# An antibody against an Smr domain: reading the interface

The starting design is an antibody Fv that sits across a helix and the following strand of its target, an Smr domain-containing protein from a marine sediment metagenome. All structures and outcomes here are computed, with each effect judged by comparing predicted interfaces instead of by experiment.

Target: MEKLDLHSISHMDARNETIRFIEANWKSGGSELEIITGYSLPMQKIVIKVLDEYELEWQIGDYLAVNKGFIRVTLP

Starting design: VH: EVKLDETGGGLVQPGRPMKLSCVASGFTFNIGRVNWVRQSPEKGLEWVAQIENFGPDSETYYSDSVKGRFTISRDDSKSSVYLQMNNLRAEDMGIYYCTSRGSSFAYWGQGTLVTVSA VL: DVVMTQTPLSLPVSLGDQASISCRSSQSLVSSFGFNKLHWYLQKPGQSPKLLIYKASNRASGVPDRFSGSGSGTDFTLKISRVEAEDLGVYFCSQSLEYPITFGGGTKLEIK

Computed backbone of the complex, before any changes:
């Protein structure tokens, strides 16, 4: 599973890094991606706005929602 | 298989409240961003409300025709989204659908009929 | 609000014909990402709407390749290359660029 770590990335750069990450992995077909945002709501919103533009399935955190510091994405 | 199941519709007098429920099953993830869309012969399909997928702090959006009267909410532990409709009017009648995911409306429930009659 | 205008209102066809349905928006539907935020749905008799095409040209899962979407900006077209009985119903377009999300008035595809 490919992962993008945004912990040390500015909010402006996070949008572009997320776009680049999605496009680099788009051809994986049914693959899951992980985007590490930390618990920052502003960072999560930036990432989610990009994901919604691509109409991608996403979820904050894991199955048990114990760790909410990342967003899980499913490619078509 | 992903399924959305609306309940709570029925006959209501003008000015009275009604609460709709949307229960999701079959999702790998949670229900996601959810909208309510209504359909009537006079107005066709009409977007009503949206709730984002950020847990308890999720933002909400409303059409002008329902703002102040309707409240959308979610309970992800029950895979459910609700529409509290207060002060119902004749123009609110129609079939109410919940939809997910996002704004392209990939999944629709079967709808629940709301009839507003004096 | 973005106004969505569909033509024709009714489209009588014979089975096996090609069908073409138009959707026009009162303003451009191109997002800052360059996507057309225009979507197509089919509502069969007695059923809820179902997504056919999203972002103008992408077929939803399980949609046959006889359905294709095209267009950009304000003018969009849905084509059905060979109409089958299961394709009959009312077709709607929607835009998701701006709130409120708005729909076209529908095009009824029906047998001649």
């Amino acid at each position: 599973m490919e992962k993008l770590d945004l912990h040390s990335i500015s909010h402006m750069d996070a949008r572009n890094e997320t776009i680049r990450f999605i496009e680099a992995n788009w051809k994986s077909g049914g693959s899951e991606l992980e985007i590490i945002t930390g618990y920052s709501l502003p960072m999560q919103k930036i990432v989610i706005k990009v994901l919604d533009e691509y109409e991608l399935e996403w979820q904050i955190g894991d199955y048990l929602a114990v760790n909410k510091g990342f967003i899980r994405v499913t490619l078509p | 298989e992903v399924k959305l199941d609306e309940t709570g519709g029925g006959l209501v007098q003008p000015g009275r409240p009604m609460k709709l429920s949307c229960v999701a099953s079959g999702f790998t993830f949670n229900i996601g961003r959810v909208n309510w869309v209504r359909q009537s012969p006079e107005k066709g399909l009409e977007w009503v409300a949206q709730i984002e997928n950020f847990g308890p702090d999720s933002e909400t959006y409303y059409s002008d025709s329902v703002k102040g009267r309707f409240t959308i909410s979610r309970d992800d532990s029950k895979s459910s989204v609700y529409l509290q409709m207060n002060n119902l009017r004749a123009e609110d009648m129609g079939i109410y659908y919940c939809t997910s995911r996002g704004s392209s409306f990939a999944y629709w429930g079967q709808g629940t009929l709301v009839t507003v009659s004096a | 609000d973005v106004v969505m205008t569909q033509t024709p209102l009714s489209l009588p066809v014979s089975l096996g014909d090609q069908a073409s349905i138009s959707c026009r928006s009162s303003q451009s539907l191109v997002s800052s990402f360059g996507f057309n935020k225009l979507h197509w749905y089919l509502q069969k008799p007695g059923q809820s709407p179902k997504l056919l095409i999203y972002k103008a040209s992408n077929r939803a899962s399980g949609v046959p390749d006889r359905f294709s979407g095209s267009g950009s900006g304000t003018d969009f077209t849905l084509k059905i290359s060979r109409v089958e009985a299961e394709d009959l119903g009312v077709y709607f377009c929607s835009q998701s660029l701006e709130y409120p999300i708005t729909f076209g008035g529908g095009t009824k595809l029906e047998i001649k």

Numbering runs sequentially along each chain, without a standard antibody scheme.

In CDR-L1, light-chain F33 nestles among target R15, I19, V50, E53 and Y54, while light-chain F35, S31 and K37 gather around target E53, Y54 and E55. Heavy-chain F54 lies against the helix at target K45 and I48, and heavy-chain R33 and E59 form salt bridges with target D52 and K45, respectively. This design is the current lead as the steps begin.

## CDR-L1 and the neighbouring heavy-chain loops

Step 1 combines heavy-chain F29->S and R33->Q with light-chain K37->R and L97->A, and ranks far worse. In the current lead, heavy-chain F29 rests on target Q59, heavy-chain R33 pairs with target D52, and light-chain K37 pairs with target E53 and E55. Light-chain L97 has no lasting contact. Glutamine cannot form a salt bridge, and arginine alters lysine's reach and shape. The variant cannot be placed reliably, so these remain candidate explanations.

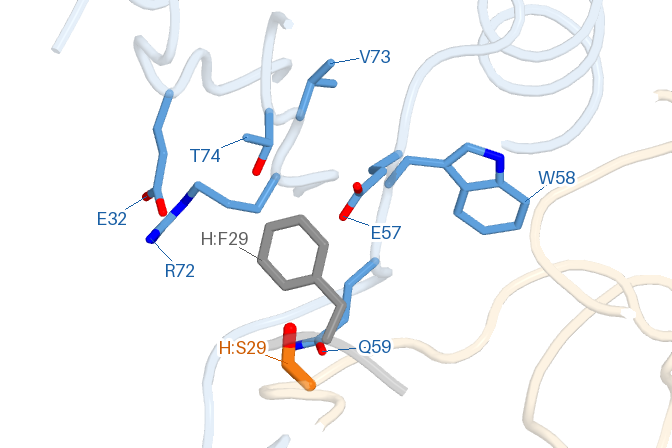
Heavy-chain F29->S near target W58, Q59 and R72, overlaid on the earlier pose, with the old side chain gray, the new one orange and target residues blue. Dashes in these pictures mark polar contacts in a single prediction; the description keeps to bonds found in a majority of the models.

In step 2, heavy-chain R101->N with light-chain S32->Y and F33->K lowers computed binding. Heavy-chain R101 lay against target E57, and light-chain S32 only grazed target R15. The new pose is uncertain, but light-chain F33->K is a natural suspect: it puts a positive charge into a largely nonpolar site beside target R15.

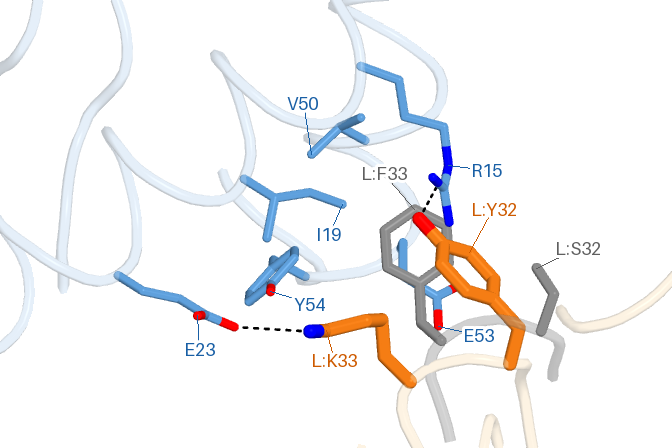
Light-chain F33->K and S32->Y with target R15, I19, V50, E53 and Y54.

Step 3, light-chain S31->N and F35->L, is predicted to impair binding severely. The serine hydrogen-bonded to target E53, and the phenylalanine covered E53 and Y54. Asparagine may be too long for that bond, and leucine lacks a flat aromatic face, though no dependable pose emerges to test either idea.

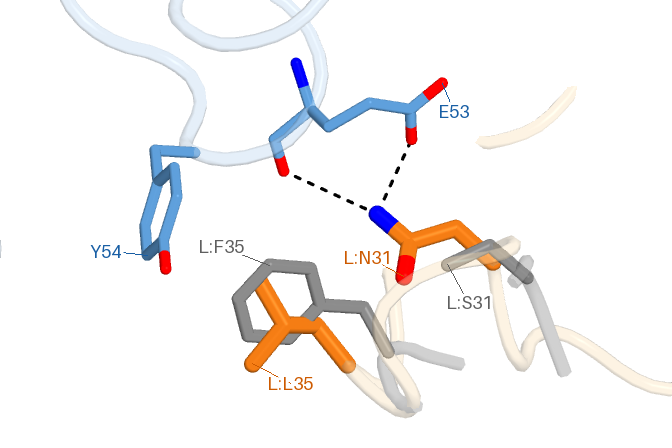
Light-chain F35->L and S31->N beside target E53 and Y54.

With heavy-chain F54->H and S104->M, step 4 ranks about level with the current lead and is not adopted. The antibody shifts. Histidine meets target W58 instead of K45 and I48, while methionine still touches target E55 but loses serine's hydrogen bond. Heavy-chain N30 and N53 gain hydrogen bonds to target Q59 and the W58 backbone, and light-chain K37 loses its salt bridge to target E53. The gains and losses may simply cancel.

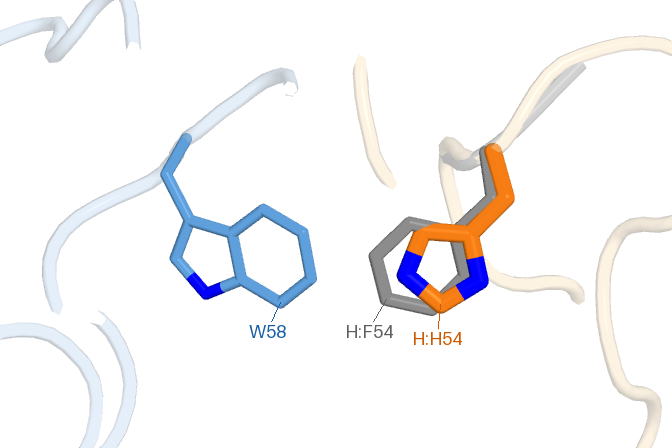
Heavy-chain F54->H at target W58, with the old binder overlaid on the new pose.

Step 5 pairs light-chain F35->L with H39->Y, and the antibody is less likely to bind, by the model. Its placement is again uncertain. The histidine only brushed target E55, and a larger tyrosine could crowd that spot. Still, sharing F35->L with step 3 suggests that the ring over target E53 and Y54 matters.

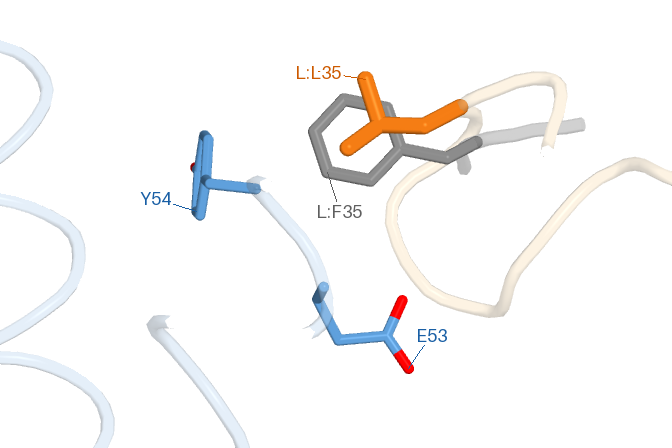
Light-chain F35->L next to target E53 and Y54.

## CDR-H1, CDR-H3 and the acidic patch

Step 6 makes only heavy-chain F29->S and R33->Q, and computed binding falls sharply, leaving no trustworthy pose. Removing the ring at target Q59 and the charge at target D52 is therefore enough for a large loss, without step 1's light-chain changes. Target D52 also lies near heavy-chain E52, a like charge that the arginine may have been offsetting.

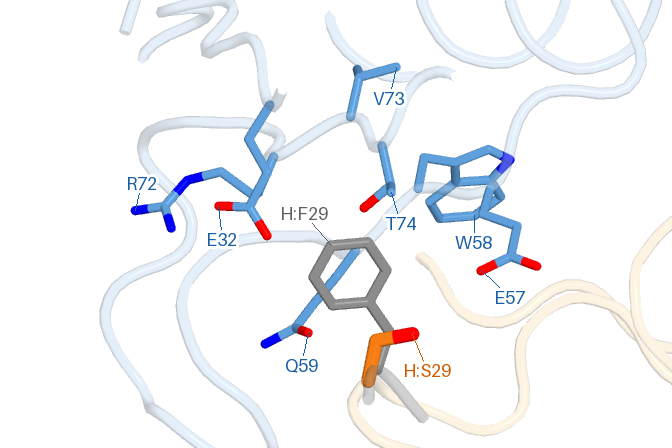
Heavy-chain F29->S with target E57, W58, Q59 and R72.

Heavy-chain F29->S, R33->Q and F54->Y together, in step 7, rank far worse. Tyrosine adds a hydroxyl to the ring that lay on target K45 and I48. It does not rescue the other changes, and with the pose unresolved, its own effect cannot be read.

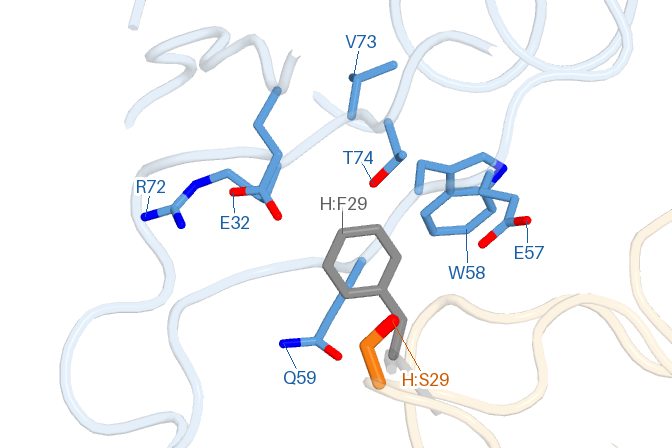
Heavy-chain F29->S near target W58 and Q59, overlaid on the earlier pose.

Step 8 joins heavy-chain F29->S to light-chain V30->L and Y99->I, and computed binding is essentially unchanged. The serine only skims target Q59 and Y63, and neither light-chain position has a steady contact before or after. The starting design remains the current lead. Since the ring can be lost here, heavy-chain R33->Q becomes the likelier cause of the drop in steps 1, 6 and 7, although it is not tested alone.

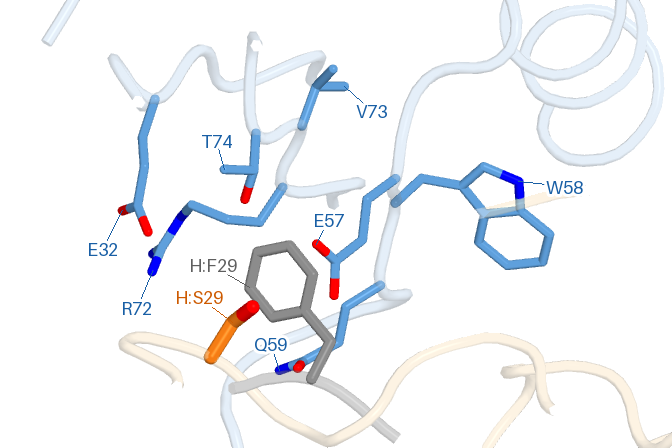
Heavy-chain F29->S beside target Q59, R72 and T74.

In step 9, heavy-chain T28->L, R101->Y and S103->A with light-chain F35->I are predicted to bind more weakly. The threonine and serine made only glancing contact with target Q59 and E55, respectively. More plausible costs are the loss of arginine's charge beside target E57 and of the ring on target E53 and Y54, but the model settles on no clear arrangement.

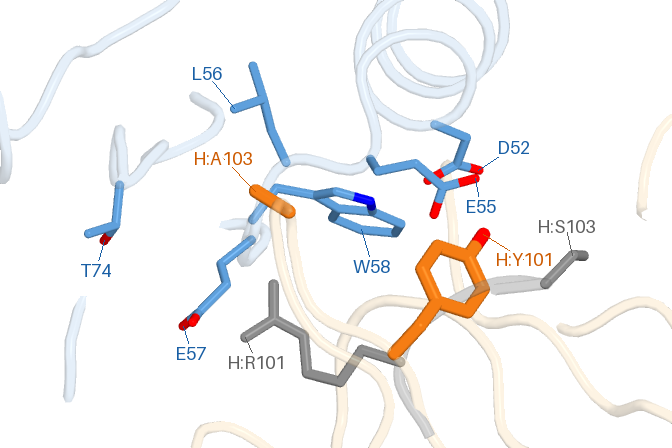
Heavy-chain R101->Y and S103->A near target E55, L56 and E57, overlaid on the earlier pose.

Step 10 brings heavy-chain F29->P and F54->H together with light-chain F35->L and K37->R, and ranks much worse, without a reliable pose. Proline may distort the loop at target Q59, while the light-chain changes both disturb the contacts around target E53 to E55. Heavy-chain F54->H was tolerated in step 4, which tilts suspicion toward the others.

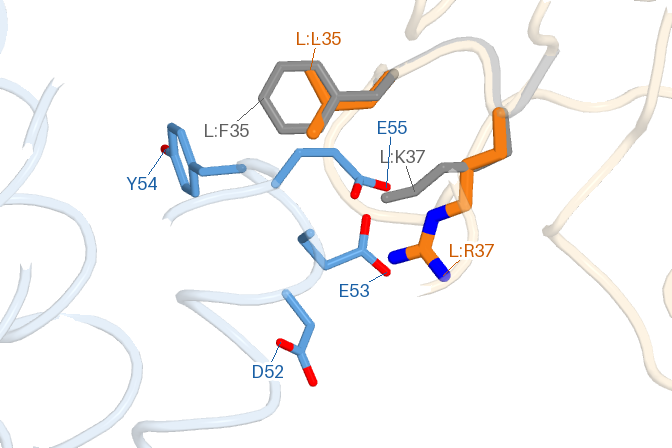
Light-chain K37->R and F35->L with target D52, E53, Y54 and E55, overlaid on the earlier pose.

## The strand edge and its flanking contacts

Step 11, heavy-chain N30->I and S58->V, is predicted to improve binding and becomes the current lead. The asparagine had hardly reached target W58 and Q59. Isoleucine lies against target Y63 and A65, and its backbone hydrogen-bonds to that of target I60. Heavy-chain R33 now meets target W58, while heavy-chain N53 leaves it. The valine has no steady contact, like the serine before it. Closer seating along the strand may explain the gain, but either change could promote it.

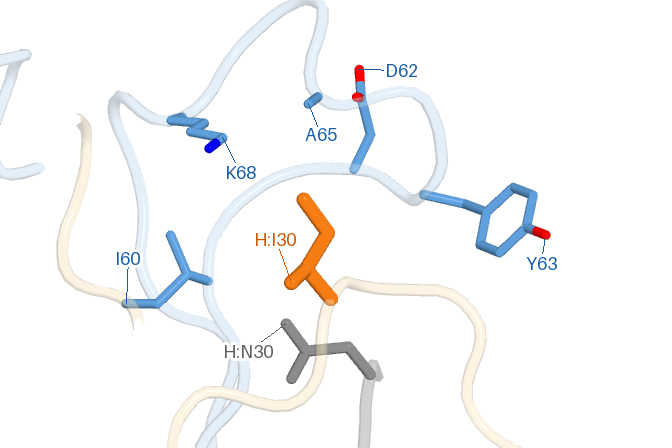
Heavy-chain N30->I with target I60, Y63 and A65, the old binder overlaid on the new pose.

For step 12, heavy-chain F29->Q with light-chain S32->A, F33->Y and F35->W sends computed binding far down. In the current lead, heavy-chain F29 lies among target Q59, G61, D62, F70 and R72, a broader contact than when it was dispensable in step 8. Light-chain S32 merely grazes target E53. Both light-chain rings stay aromatic but grow, perhaps beyond the room around target E53 and Y54. The uncertain pose leaves the cause open.

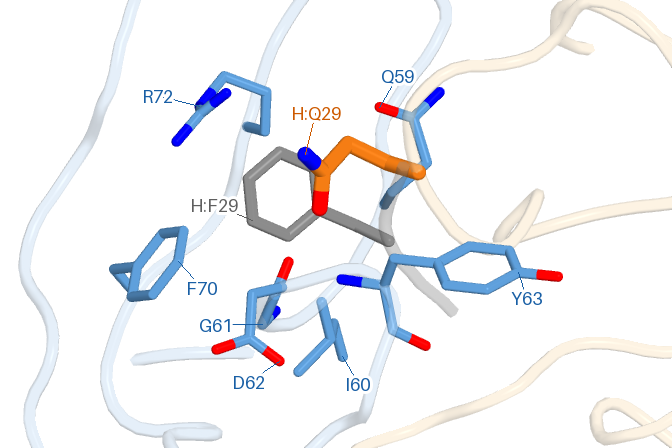
Heavy-chain F29->Q among target Q59, G61, D62, F70 and R72.

Step 13 tries heavy-chain N53->Y, F54->L and S100->A with light-chain F33->V, and the result is much less likely to bind, by the model. Heavy-chain N53 and S100 had only faint contact with target I60 and E57, respectively. Heavy-chain F54 covered target L41 and I48, and light-chain F33 filled the site around target I19 and V50. No firm pose is found, but the smaller replacements may underfill both sites despite being hydrophobic.

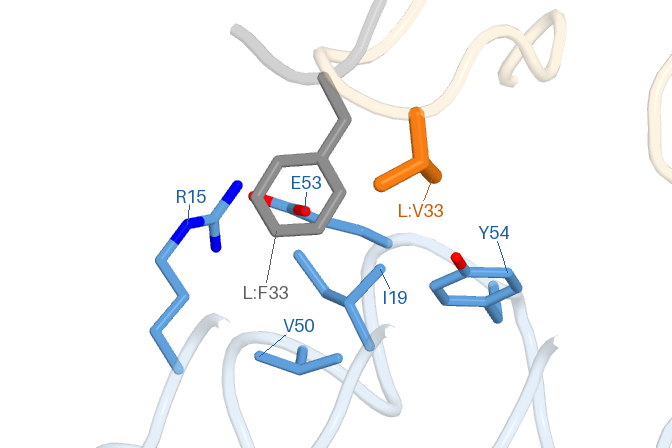
Light-chain F33->V with target R15, I19, V50, E53 and Y54.

Step 14 makes heavy-chain I30->N, P56->Y and D57->Q with light-chain N58->D, and ranks better, so all four are carried forward. The restored asparagine trades isoleucine's nonpolar contacts for hydrogen bonds to the backbone of target D62 and Y63. Tyrosine keeps proline's contact with target Y39 and extends to K68, plausibly helping through its larger surface. Glutamine touches target L41 more lightly than aspartate did but removes a charge from beside it. Light-chain position 58 stays out of contact, and heavy-chain F29 leaves target Q59. Isoleucine is evidently not required at heavy-chain position 30.

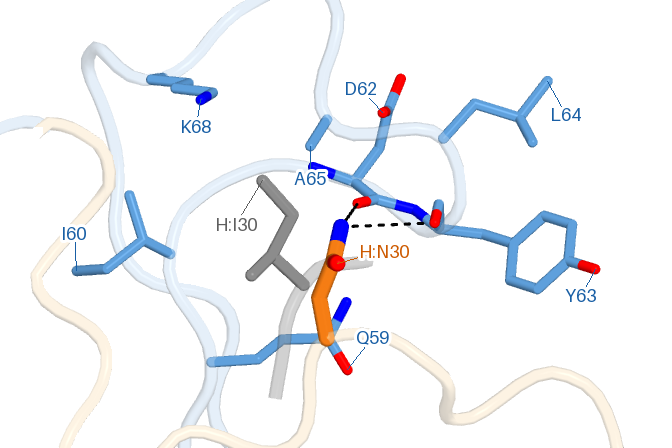
Heavy-chain I30->N near target Q59, I60, D62 and Y63.

## Around target D52, W58 and the helix

In step 15, heavy-chain I31->L, E52->R and F105->K raise computed binding and give a new current lead. Glutamate had placed a negative charge near target D52, and arginine turns that repulsion into a salt bridge. This is the most direct explanation, though the changes are not separated. Position 31 still only brushes target E57 and W58, and position 105 has no steady contact. Elsewhere, heavy-chain R101 gains a salt bridge to target E55, while heavy-chain S104 loses a backbone hydrogen bond to it.

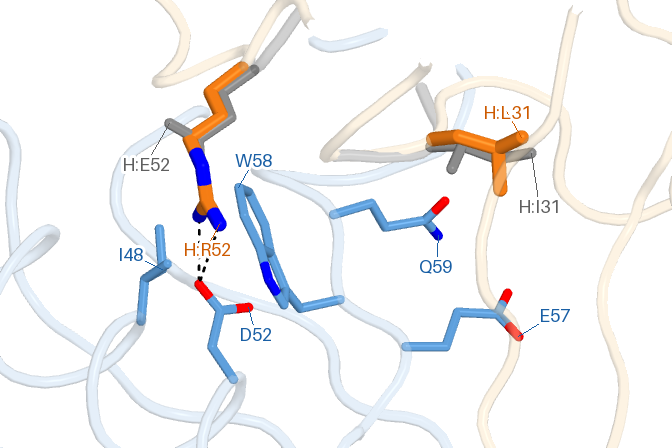
Heavy-chain E52->R and I31->L with target D52, E57 and W58.

Heavy-chain G32->K and R101->K, in step 16, are predicted to bind far more weakly. Yet the lysine at 101 retains the salt bridge to target E55, and the one at 32 adds another to target E57 and touches W58. What disappears is glycine's backbone-to-backbone hydrogen bond with target W58. The pose shifts, heavy-chain N30 loses its bond to target I60, and heavy-chain R33 leaves target L56 and W58. A side chain at position 32 probably pushes the loop off the strand, costing more than a salt bridge returns.

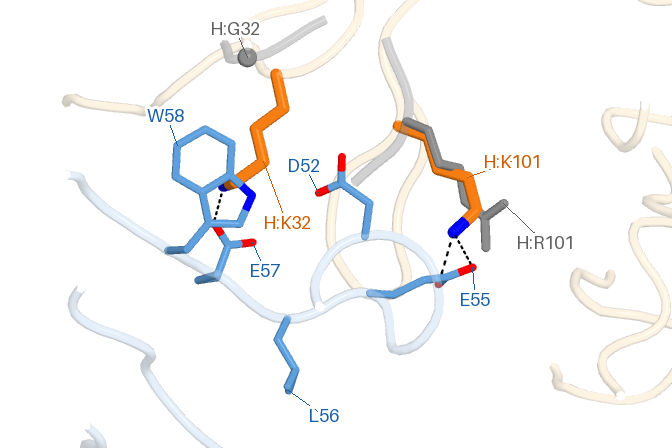
Heavy-chain G32->K and R101->K with target E55, E57 and W58, the old binder overlaid on the new pose.

Step 17, heavy-chain R33->Y and A106->S, is predicted to bind more tightly and takes over as the current lead. Tyrosine gives up arginine's salt bridge to target D52 and its hydrogen bond to the L56 backbone, keeping the contact with W58. Position 106 has no steady contact in either form, and heavy-chain N30 loses its bond to target I60. Why does this differ from R33->Q? Heavy-chain R52 now partners target D52, which probably frees position 33 for a ring suited to the tryptophan.

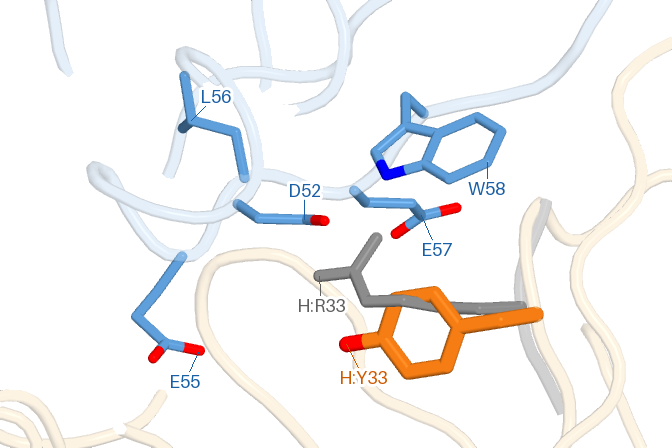
Heavy-chain R33->Y beside target D52, L56 and W58.

Step 18 combines heavy-chain F54->M with light-chain S32->R and K37->H, and ranks worse. Methionine preserves the contacts with target L41, K45 and I48, though the backbone hydrogen bond to Q44 goes. Where serine only grazed target E53, arginine approaches the like charges of R15 and K49. Histidine still hydrogen-bonds to target E55, but lacks lysine's salt bridge and its bonds to the backbone of D52 and E53. Poorer charge matching is a reasonable reading.

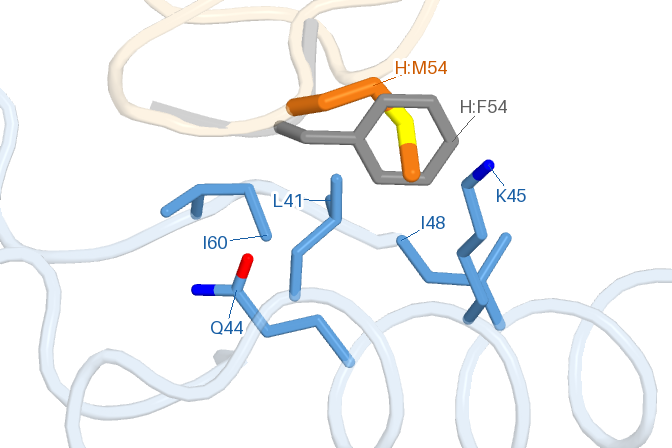
Heavy-chain F54->M against target L41, Q44, K45 and I48.

## The whole interface

The best design is that of step 17, which ranks far better than the start and has a confidently predicted interface. It carries heavy-chain I31->L, R33->Y, E52->R, P56->Y, D57->Q, S58->V, F105->K and A106->S, plus light-chain N58->D.

Final design: VH: EVKLDETGGGLVQPGRPMKLSCVASGFTFNLGYVNWVRQSPEKGLEWVAQIRNFGYQVETYYSDSVKGRFTISRDDSKSSVYLQMNNLRAEDMGIYYCTSRGSSKSYWGQGTLVTVSA VL: DVVMTQTPLSLPVSLGDQASISCRSSQSLVSSFGFNKLHWYLQKPGQSPKLLIYKASDRASGVPDRFSGSGSGTDFTLKISRVEAEDLGVYFCSQSLEYPITFGGGTKLEIK

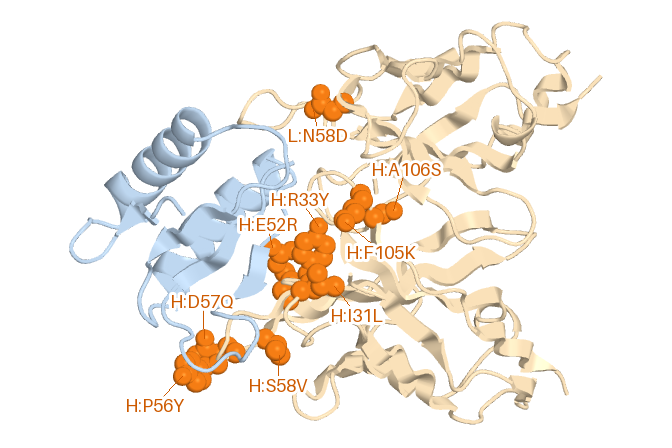
The final complex, with the target pale blue, the binder pale orange and side chains that differ from the start as orange spheres.

The predictions favor positive charges facing the target's acidic patch: heavy-chain R52 at D52, and heavy-chain R101 and light-chain K37 at E55. Light-chain S31 supplies a small hydrogen-bond donor to target E53, and heavy-chain E59 complements target K45.

They also favor well-fitted rings. Light-chain F33 and F35 cover the surface around target Y54, and every variant replacing either ranks lower, though always with other changes. Heavy-chain Y33 meets target W58, and heavy-chain Y56 meets target Y39 and K68. Heavy-chain F54 suits target L41, K45 and I48, although histidine is tolerated in one shifted pose. Along the strand, glycine at heavy-chain position 32 appears to let the backbones pair, while position 30 accepts asparagine or isoleucine.

By the model, the things to avoid are bulk at heavy-chain position 32, leaving target D52 without a positive partner, resizing the light-chain rings, and placing positive charge near target R15 and K49.